The target is lysozyme 2 from Crassostrea virginica.

Target sequence: SISDQCLRCICEVESGCRAIGCHWDVYSNSCGYFQIKQGYWTDCGSPGHSMESCADNYNCASGCVRSYMDHYIKYNGCADTCESYARMHNGGPNGCKSSHHHATDNYWRLVQAKGCS

Starting binder sequence: MKTLDEILKEIEKALFKELMAVVKKTGELDPRQFDYYGSPSPDSDGPGPADEIEEEMEKAKDPKLKAFAKIFRFIRRLRRAARRAEAQ

Modelled complex:
């Protein structure tokens, strides 16, 4: 499962680990601590009152991220590492696969810069 | 008064609605692929997950999907340039 340290690094990359609300960026709104999107929130079980309020609540948002990661790591064949989880956060359920590394390398570098390995 | 980036964002939103209509009609891509990204690569000029989706759109049979891939890449470049100009 994703570690607390890894969650904090991703949080720092996405929002400076703050409840920053929703911002439209390429194709849809990304919200909160982890800048999650609607499909992501649906996949994690739609916790909380709304995607927007859940995303701006650290406990709800981090729980959603954990659920998303636990669900997909089981089937995508990737190693149980922060690298895999960071790439999955940025590139979707299969973002950690080697075929998708070219699209998620920049994100992983940013997460590593926050002190994660 | 709206910034250039804000104007481009509204154009992007309007075009995305049309893109989703084409995706739904043709079935060539899963519309949920557009809802999985975290932050786009916030300060990188290199490829990111949006570029992968746009590669799939370019491989699509429908010519509107191919055109949308080019349009969204162009808007993204313009928005980056606008934000850099505003930061000066």
């Amino acid at each position: 499962s994703i570690s607390d340290q890894c969650l904090r690094c991703i949080c720092e990359v996405e929002s400076g680990c703050r409840a920053i609300g929703c911002h439209w960026d390429v194709y849809s709104n990304s919200c909160g601590y982890f800048q999650i999107k609607q499909g992501y929130w649906t996949d994690c079980g739609s916790p909380g009152h709304s995607m927007e309020s859940c995303a701006d609540n650290y406990n709800c948002a981090s729980g959603c991220v954990r659920s998303y990661m636990d669900h997909y790591i089981k089937y995508n064949g990737c190693a149980d590492t922060c690298e895999s989880y960071a790439r999955m956060h940025n590139g979707g359920p299969n973002g950690c696969k080697s075929s998708h590394h070219h699209a998620t390398d920049n994100y992983w570098r940013l997460v590593q810069a926050k002190g994660c390995s | 008064m709206k910034t250039l980036d804000e104007i481009l964002k509204e154009i992007e939103k309007a075009l995305f609605k049309e893109l989703m209509a084409v995706v739904k009609k043709t079935g060539e891509l899963d519309p949920r692929q557009f809802d999985y990204y975290g932050s786009p690569s916030p300060d990188s000029d290199g490829p990111g997950p949006a570029d992968e989706i746009e590669e799939e759109m370019e491989k699509a049979k429908d010519p509107k999907l191919k055109a949308f891939a080019k349009i969204f890449r162009f808007i993204r470049r313009l928005r980056r340039a606008a934000r850099r100009a505003e930061a000066q």

All structures and binding outcomes here are computational estimates, and none has been measured.

Round 1 changes the starting binder, our initial template, from E to Y at position 12, P to Y at position 40 and D to W at position 43. E12, in helix 1, hydrogen-bonds to target W24; in the binder's loop, P40 rests on target D25 and D43 has no steady partner. The combination is predicted to diminish binding and is dropped. Y12 moves onto target V26 and Y27, and Y40 meets target D25 and V26. Target W24 loses both the hydrogen bond and its contact with binder F16, which may explain the cost.

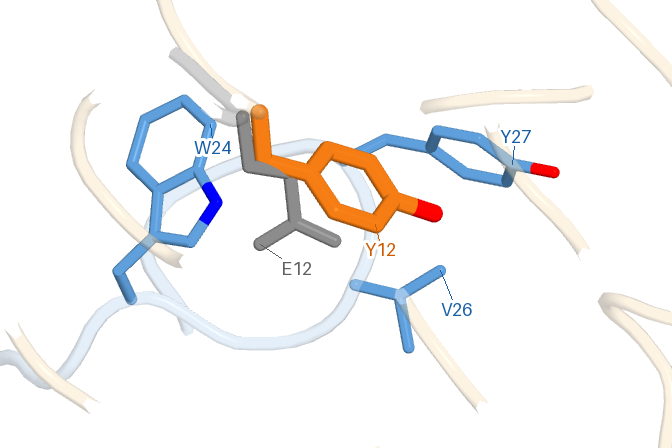
E to Y at position 12 beside target W24, V26 and Y27, with the old side chain gray, the new one orange and target residues blue. Dashes in these pictures mark polar contacts in a single prediction; some don't hold up in repeat predictions, and the text doesn't count them.

Round 2 tries P to D at position 47, P to A at position 49 and D to E at position 51. The P47 backbone bonds to target N106, P49 in helix 2 lies against target N90 and G91, and D51 has no regular contact. Predicted binding is about the same, so the template stays. D47 sits near the like charge of target D25, a penalty perhaps offset by a backbone hydrogen bond between A49 and target N90.

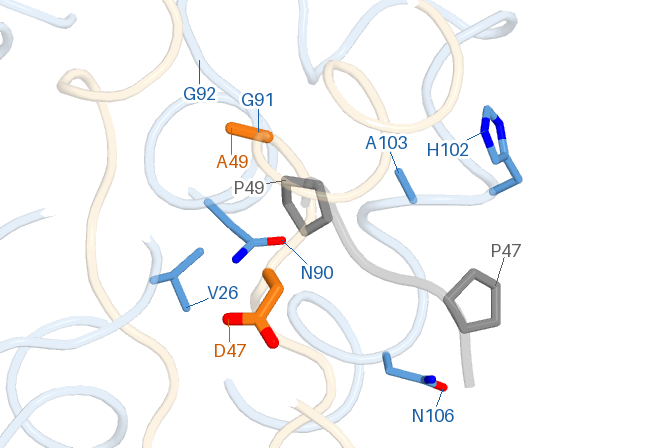
P to A at position 49 and P to D at position 47, with target N90, G91 and N106.

Round 3 substitutes P to I at position 42, D to P at position 43, K to E at position 64 and R to K at position 77. Only P42 has a steady partner, target L110. The prediction hardly moves, and none is kept. I42 touches target V13 as well as L110, but this extra nonpolar contact seems to add little.

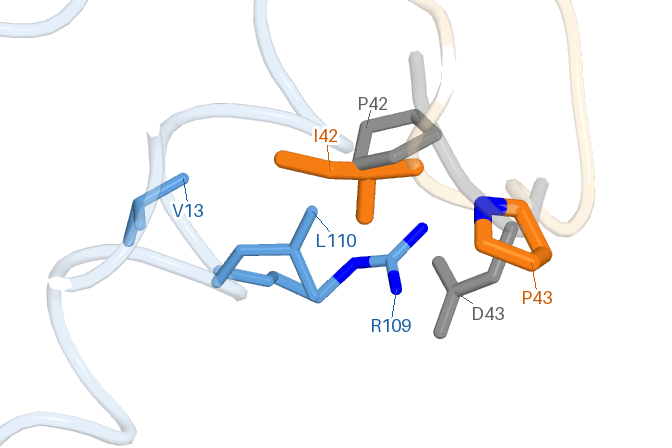
P to I at position 42 and D to P at position 43, with target V13, R109 and L110.

Round 4 pairs R to N at position 32 with Y to Q at position 36, both in the loop. R32 forms a salt bridge with target D43, while Y36 hydrogen-bonds to that aspartate and leans on target Y68 and P93. Binding is predicted to hold level, and the template stands. The salt bridge disappears, but Q36 hydrogen-bonds to target D43, Y72 and Y68, possibly compensating.

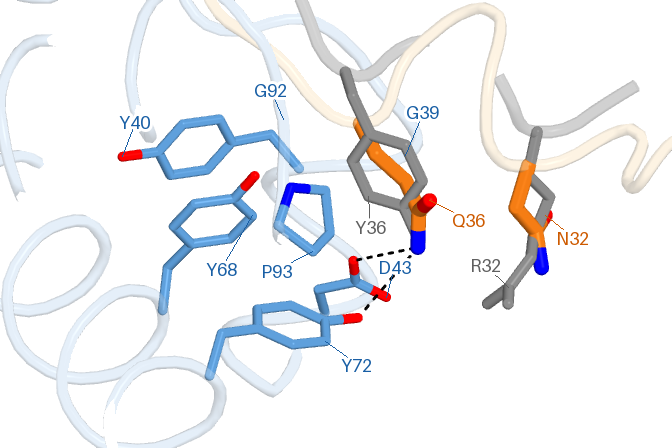
Y to Q at position 36 and R to N at position 32, with target D43, Y68, Y72 and P93.

Round 5 makes two loop substitutions, G to L at position 38 and S to N at position 41. G38 shares a backbone hydrogen bond with target H89; S41 has no consistent contact. The pair is predicted to diminish binding sharply and is discarded. The binder cannot be placed reliably, so contacts offer no explanation and neither substitution can be singled out.

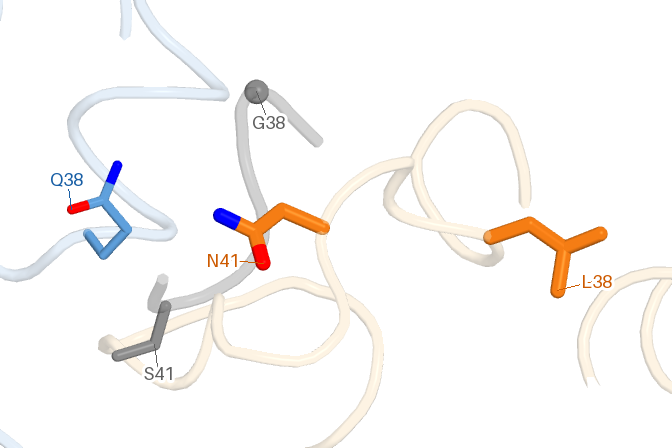
G to L at position 38 and S to N at position 41, with target Q38.

Round 6 tests E to Q at position 12 and G to N at position 48. E12 bonds to target W24, and loop residue G48 grazes target A103. Little change in binding is predicted, and neither is retained. Q12 exchanges the hydrogen bond for contact with target V26, which binder F72 now also reaches, apparently an even trade.

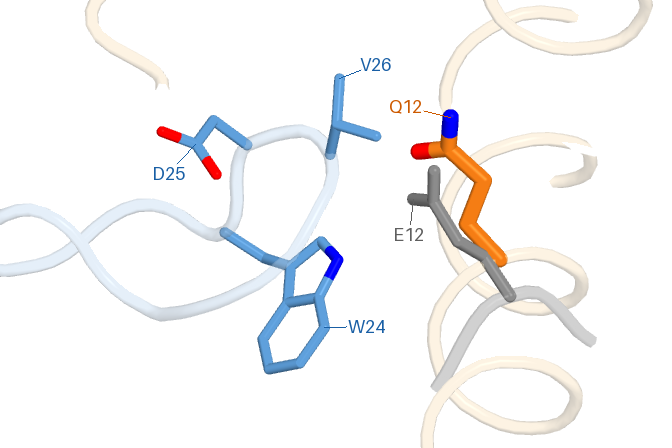
E to Q at position 12, with target W24, D25 and V26.

Round 7 brings Y to H at position 36 and F to M at position 72. Y36 engages target D43, Y68 and P93, while F72, in helix 3, rests on target Y27. Modelled binding is essentially unchanged, as is the template. H36 makes only glancing contacts, but binder Y37 picks up target D43 and Y68, and M72 keeps target Y27. The neighbouring tyrosine may be covering the loss.

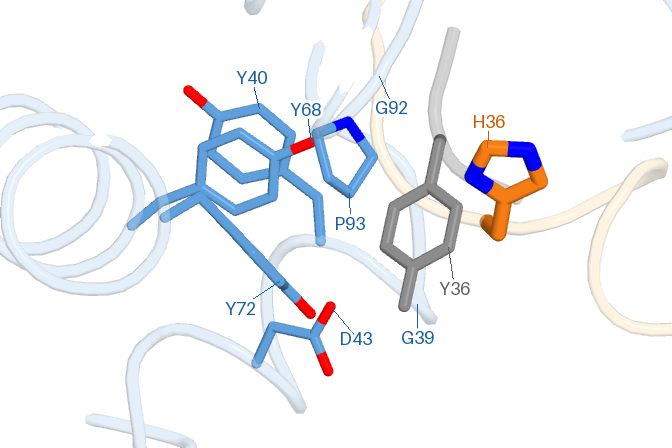
Y to H at position 36, with target Y40, D43, Y68 and P93.

Round 8 combines Y to M at position 36 with P to D at position 49. The tyrosine contacts target D43, Y68 and P93, and the proline target N90 and G91. Together they are predicted to boost binding, and this design becomes the template. The binder shifts: M36 lies against target Y27 and K37, D49 keeps target G91, and binder Y37 settles on target G39 and Y40. The gain may come from this reseating, although several other contacts are lost.

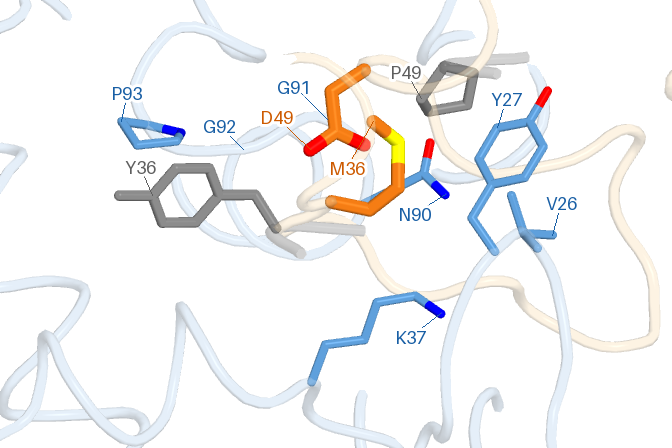
Y to M at position 36 and P to D at position 49, with target Y27, K37, N90 and G91.

Round 9 introduces S to F at position 41 and R to W at position 83. In the shifted template, S41 touches target Y107, and R83 in helix 3 forms a salt bridge with target D25. Predicted binding diminishes greatly, so both are set aside. F41 makes a backbone bond to target D25, but W83 finds no steady partner. Losing the salt bridge, along with backbone bonds from binder S39 to target H89 and N90, probably contributes.

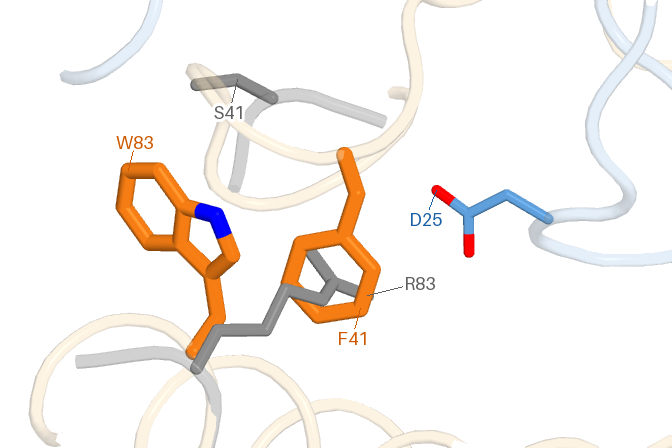
S to F at position 41 and R to W at position 83, with target D25.

Round 10 changes F to Y at position 34, M to Q at position 36, D to Y at position 51 and F to H at position 72. F34, M36 and F72 all contact target Y27, and D51 meets target A103. The set is predicted to diminish binding severely and is not kept. No dependable arrangement emerges, though making the surroundings of target Y27 more polar is a plausible cause.

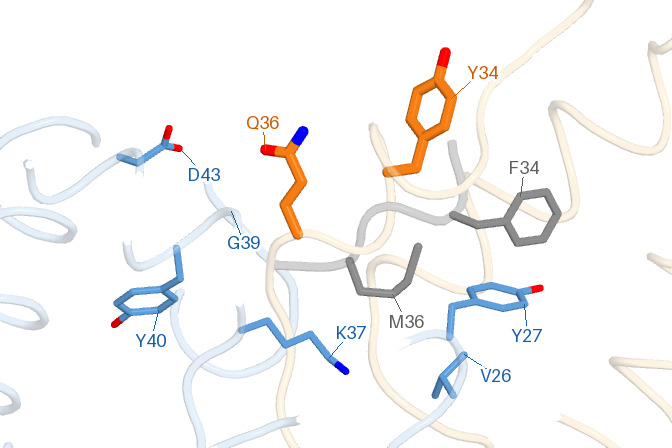
M to Q at position 36 and F to Y at position 34, with target V26, Y27 and K37.

Round 11 applies F to V at position 16, G to L at position 38 and D to P at position 49. F16, in helix 1, sits against target W24 and Y27, G38 skims target K37 and H89 through G92, and D49 touches target G91. The prediction is a boost in binding, and all three enter the template. The binder shifts again. V16 keeps both aromatic partners, P49 regains target N90, and L38 fits against target Q35 and H89 while its backbone bonds to target N90. Binder E12 also leaves the like-charged target D25 and bonds to target W24. Leucine 38 was part of the loss in round 5, so its value likely depends on the accompanying residues.

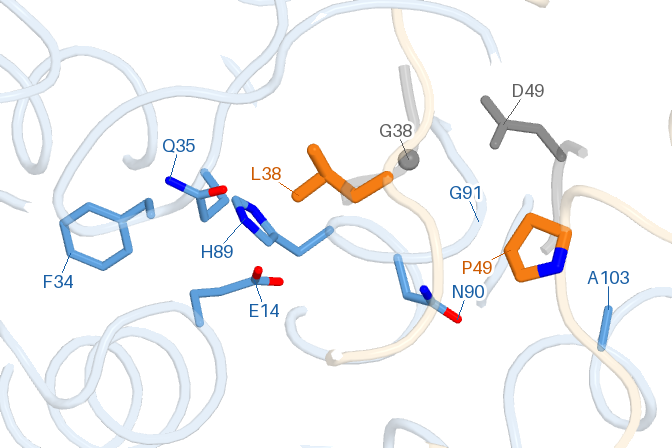
G to L at position 38 and D to P at position 49, with target Q35, H89, N90 and G91.

Round 12 tries S to L at position 44 and G to N at position 48, loop sites that only brush target N106 and A103, respectively. Binding is predicted to diminish steeply, and the template remains. There is no trustworthy placement to interpret. N48 was tolerated in round 6, which casts suspicion on L44, but that was a different template.

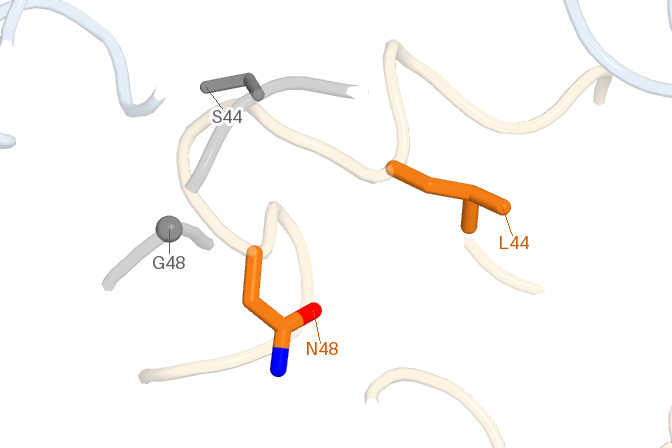
S to L at position 44 and G to N at position 48, with no target residue near enough to draw.

Round 13 substitutes K to E at position 9, E to Q at position 12, D to E at position 43 and G to N at position 48. K9 and E12 engage target W24, E12 also meets target V26, binder D43 has no steady partner, and G48 grazes target A103. These are predicted to diminish binding heavily and are dropped. The modelled complex is too uncertain to show why.

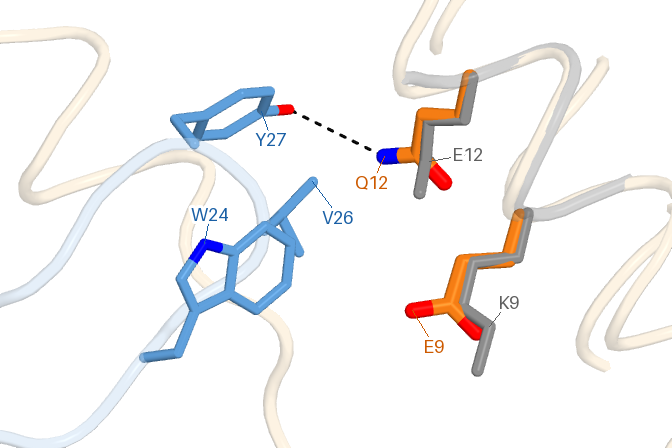
E to Q at position 12 and K to E at position 9, with target W24, V26 and Y27.

Round 14 uses K to E at position 9, E to Q at position 12, Y to G at position 37 and G to N at position 48. Y37 lies along target G91, G92 and P93; the others start as in round 13. This set is predicted to boost binding and becomes the template. E9 and Q12 keep hold of target W24, G37 and N48 make only light contacts, and binder R76 gains target V26. The contrast with round 13 points to gaining G37, retaining binder D43, or both. Glycine may give the loop freedom to settle around binder L38.

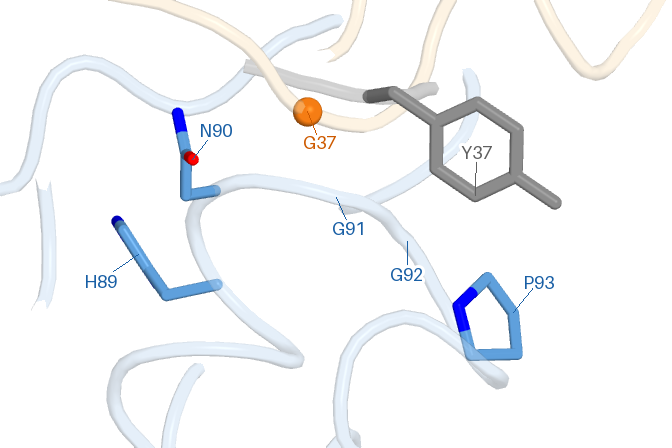
Y to G at position 37, with target H89, N90, G91, G92 and P93.

Round 15 makes M to Y at position 36, N to G at position 48 and R to K at position 76. M36 now nestles among target G39, Y40, Y68 and P93, N48 skims target A103, and R76 rests on target V26. Predicted binding diminishes, leaving the template in place. Y36 hydrogen-bonds to target D43, but binder R32 loses its salt bridge there, and binder L38 loses a backbone bond to target N90. Since positions 48 and 76 keep their contacts, the tyrosine is the likelier cause.

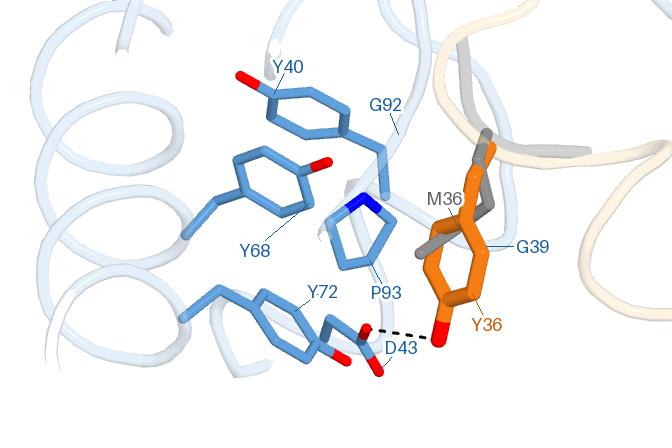
M to Y at position 36, with target G39, Y40, D43, Y68 and P93.

Round 16 pairs E to K at position 9 with P to G at position 49. E9 lies on target W24, and P49 on target N90 and G91. The pair is predicted to diminish binding by a wide margin and is rejected. K9 still touches target W24, whereas G49 trades its packing for a backbone bond to target N90. Binder Q12, F34 and L38 each lose a hydrogen bond, suggesting that proline's rigidity helps align the wider interface.

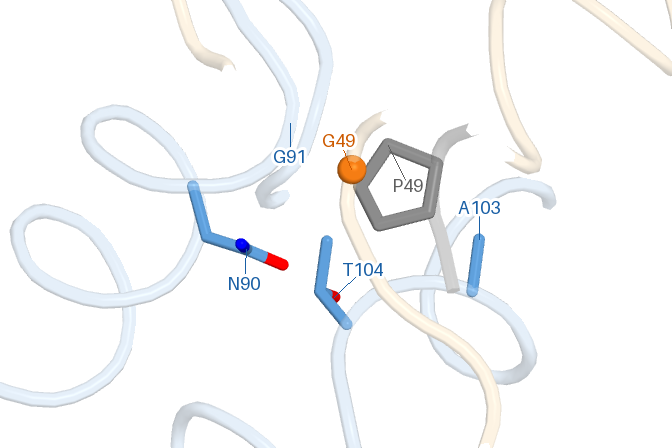
P to G at position 49, with target N90, G91, A103 and T104.

Round 17 tests P to F at position 40 and A to I at position 50. P40 has no steady contact in this template, and A50 just reaches target Y27. Binding is expected to diminish, so neither is adopted. F40 meets target V13 and E14, and I50 meets target V26, but binder S39 loses its backbone bond to target D25. The added bulk may displace the loop.

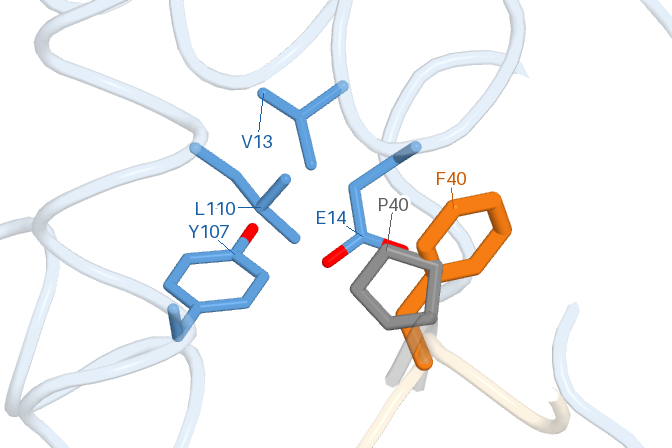
P to F at position 40, with target V13, E14, Y107 and L110.

The best design overall is the template from round 14, predicted to bind far better than the start, with a confidently modelled interface. It differs from the start in carrying E9, Q12, V16, M36, G37, L38 and N48.

Final binder sequence: MKTLDEILEEIQKALVKELMAVVKKTGELDPRQFDMGLSPSPDSDGPNPADEIEEEMEKAKDPKLKAFAKIFRFIRRLRRAARRAEAQ

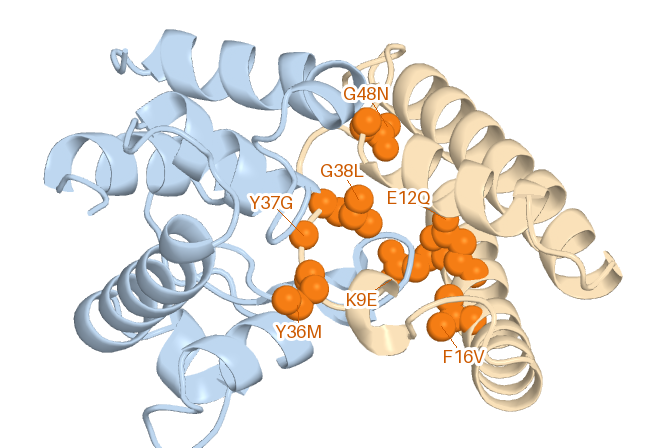
The whole final complex, with the target pale blue, the binder pale orange and side chains that differ from the start as orange spheres.

The predictions favor a binder that surrounds target W24, V26 and Y27. Binder positions 9 and 13 offer long side chains to the tryptophan, and position 12 supplies a hydrogen bond through E or Q. Nonpolar V16, F34, I53 and F72 enclose the tyrosine, E54 hydrogen-bonds to it, and R76 covers the valine.

In the loop, they favor flexible, nonpolar M36 against target Y40, Y68 and P93, followed by small G37 and by L38, whose backbone bonds to target N90. Each arrived with other substitutions, so they are best treated as a set. Polar contacts flank them: binder R32 with target D43, binder D35 with target S28, and binder S39 with target E14. Further along, rigid P49 suits target N90 and G91, although alanine and aspartate were accommodated there earlier, and binder E52 bonds to target H100.

The predictions argue against combinations that make the packing around target Y27 more polar, put glycine at position 49, or add bulky side chains at loop positions 40, 41 or 44.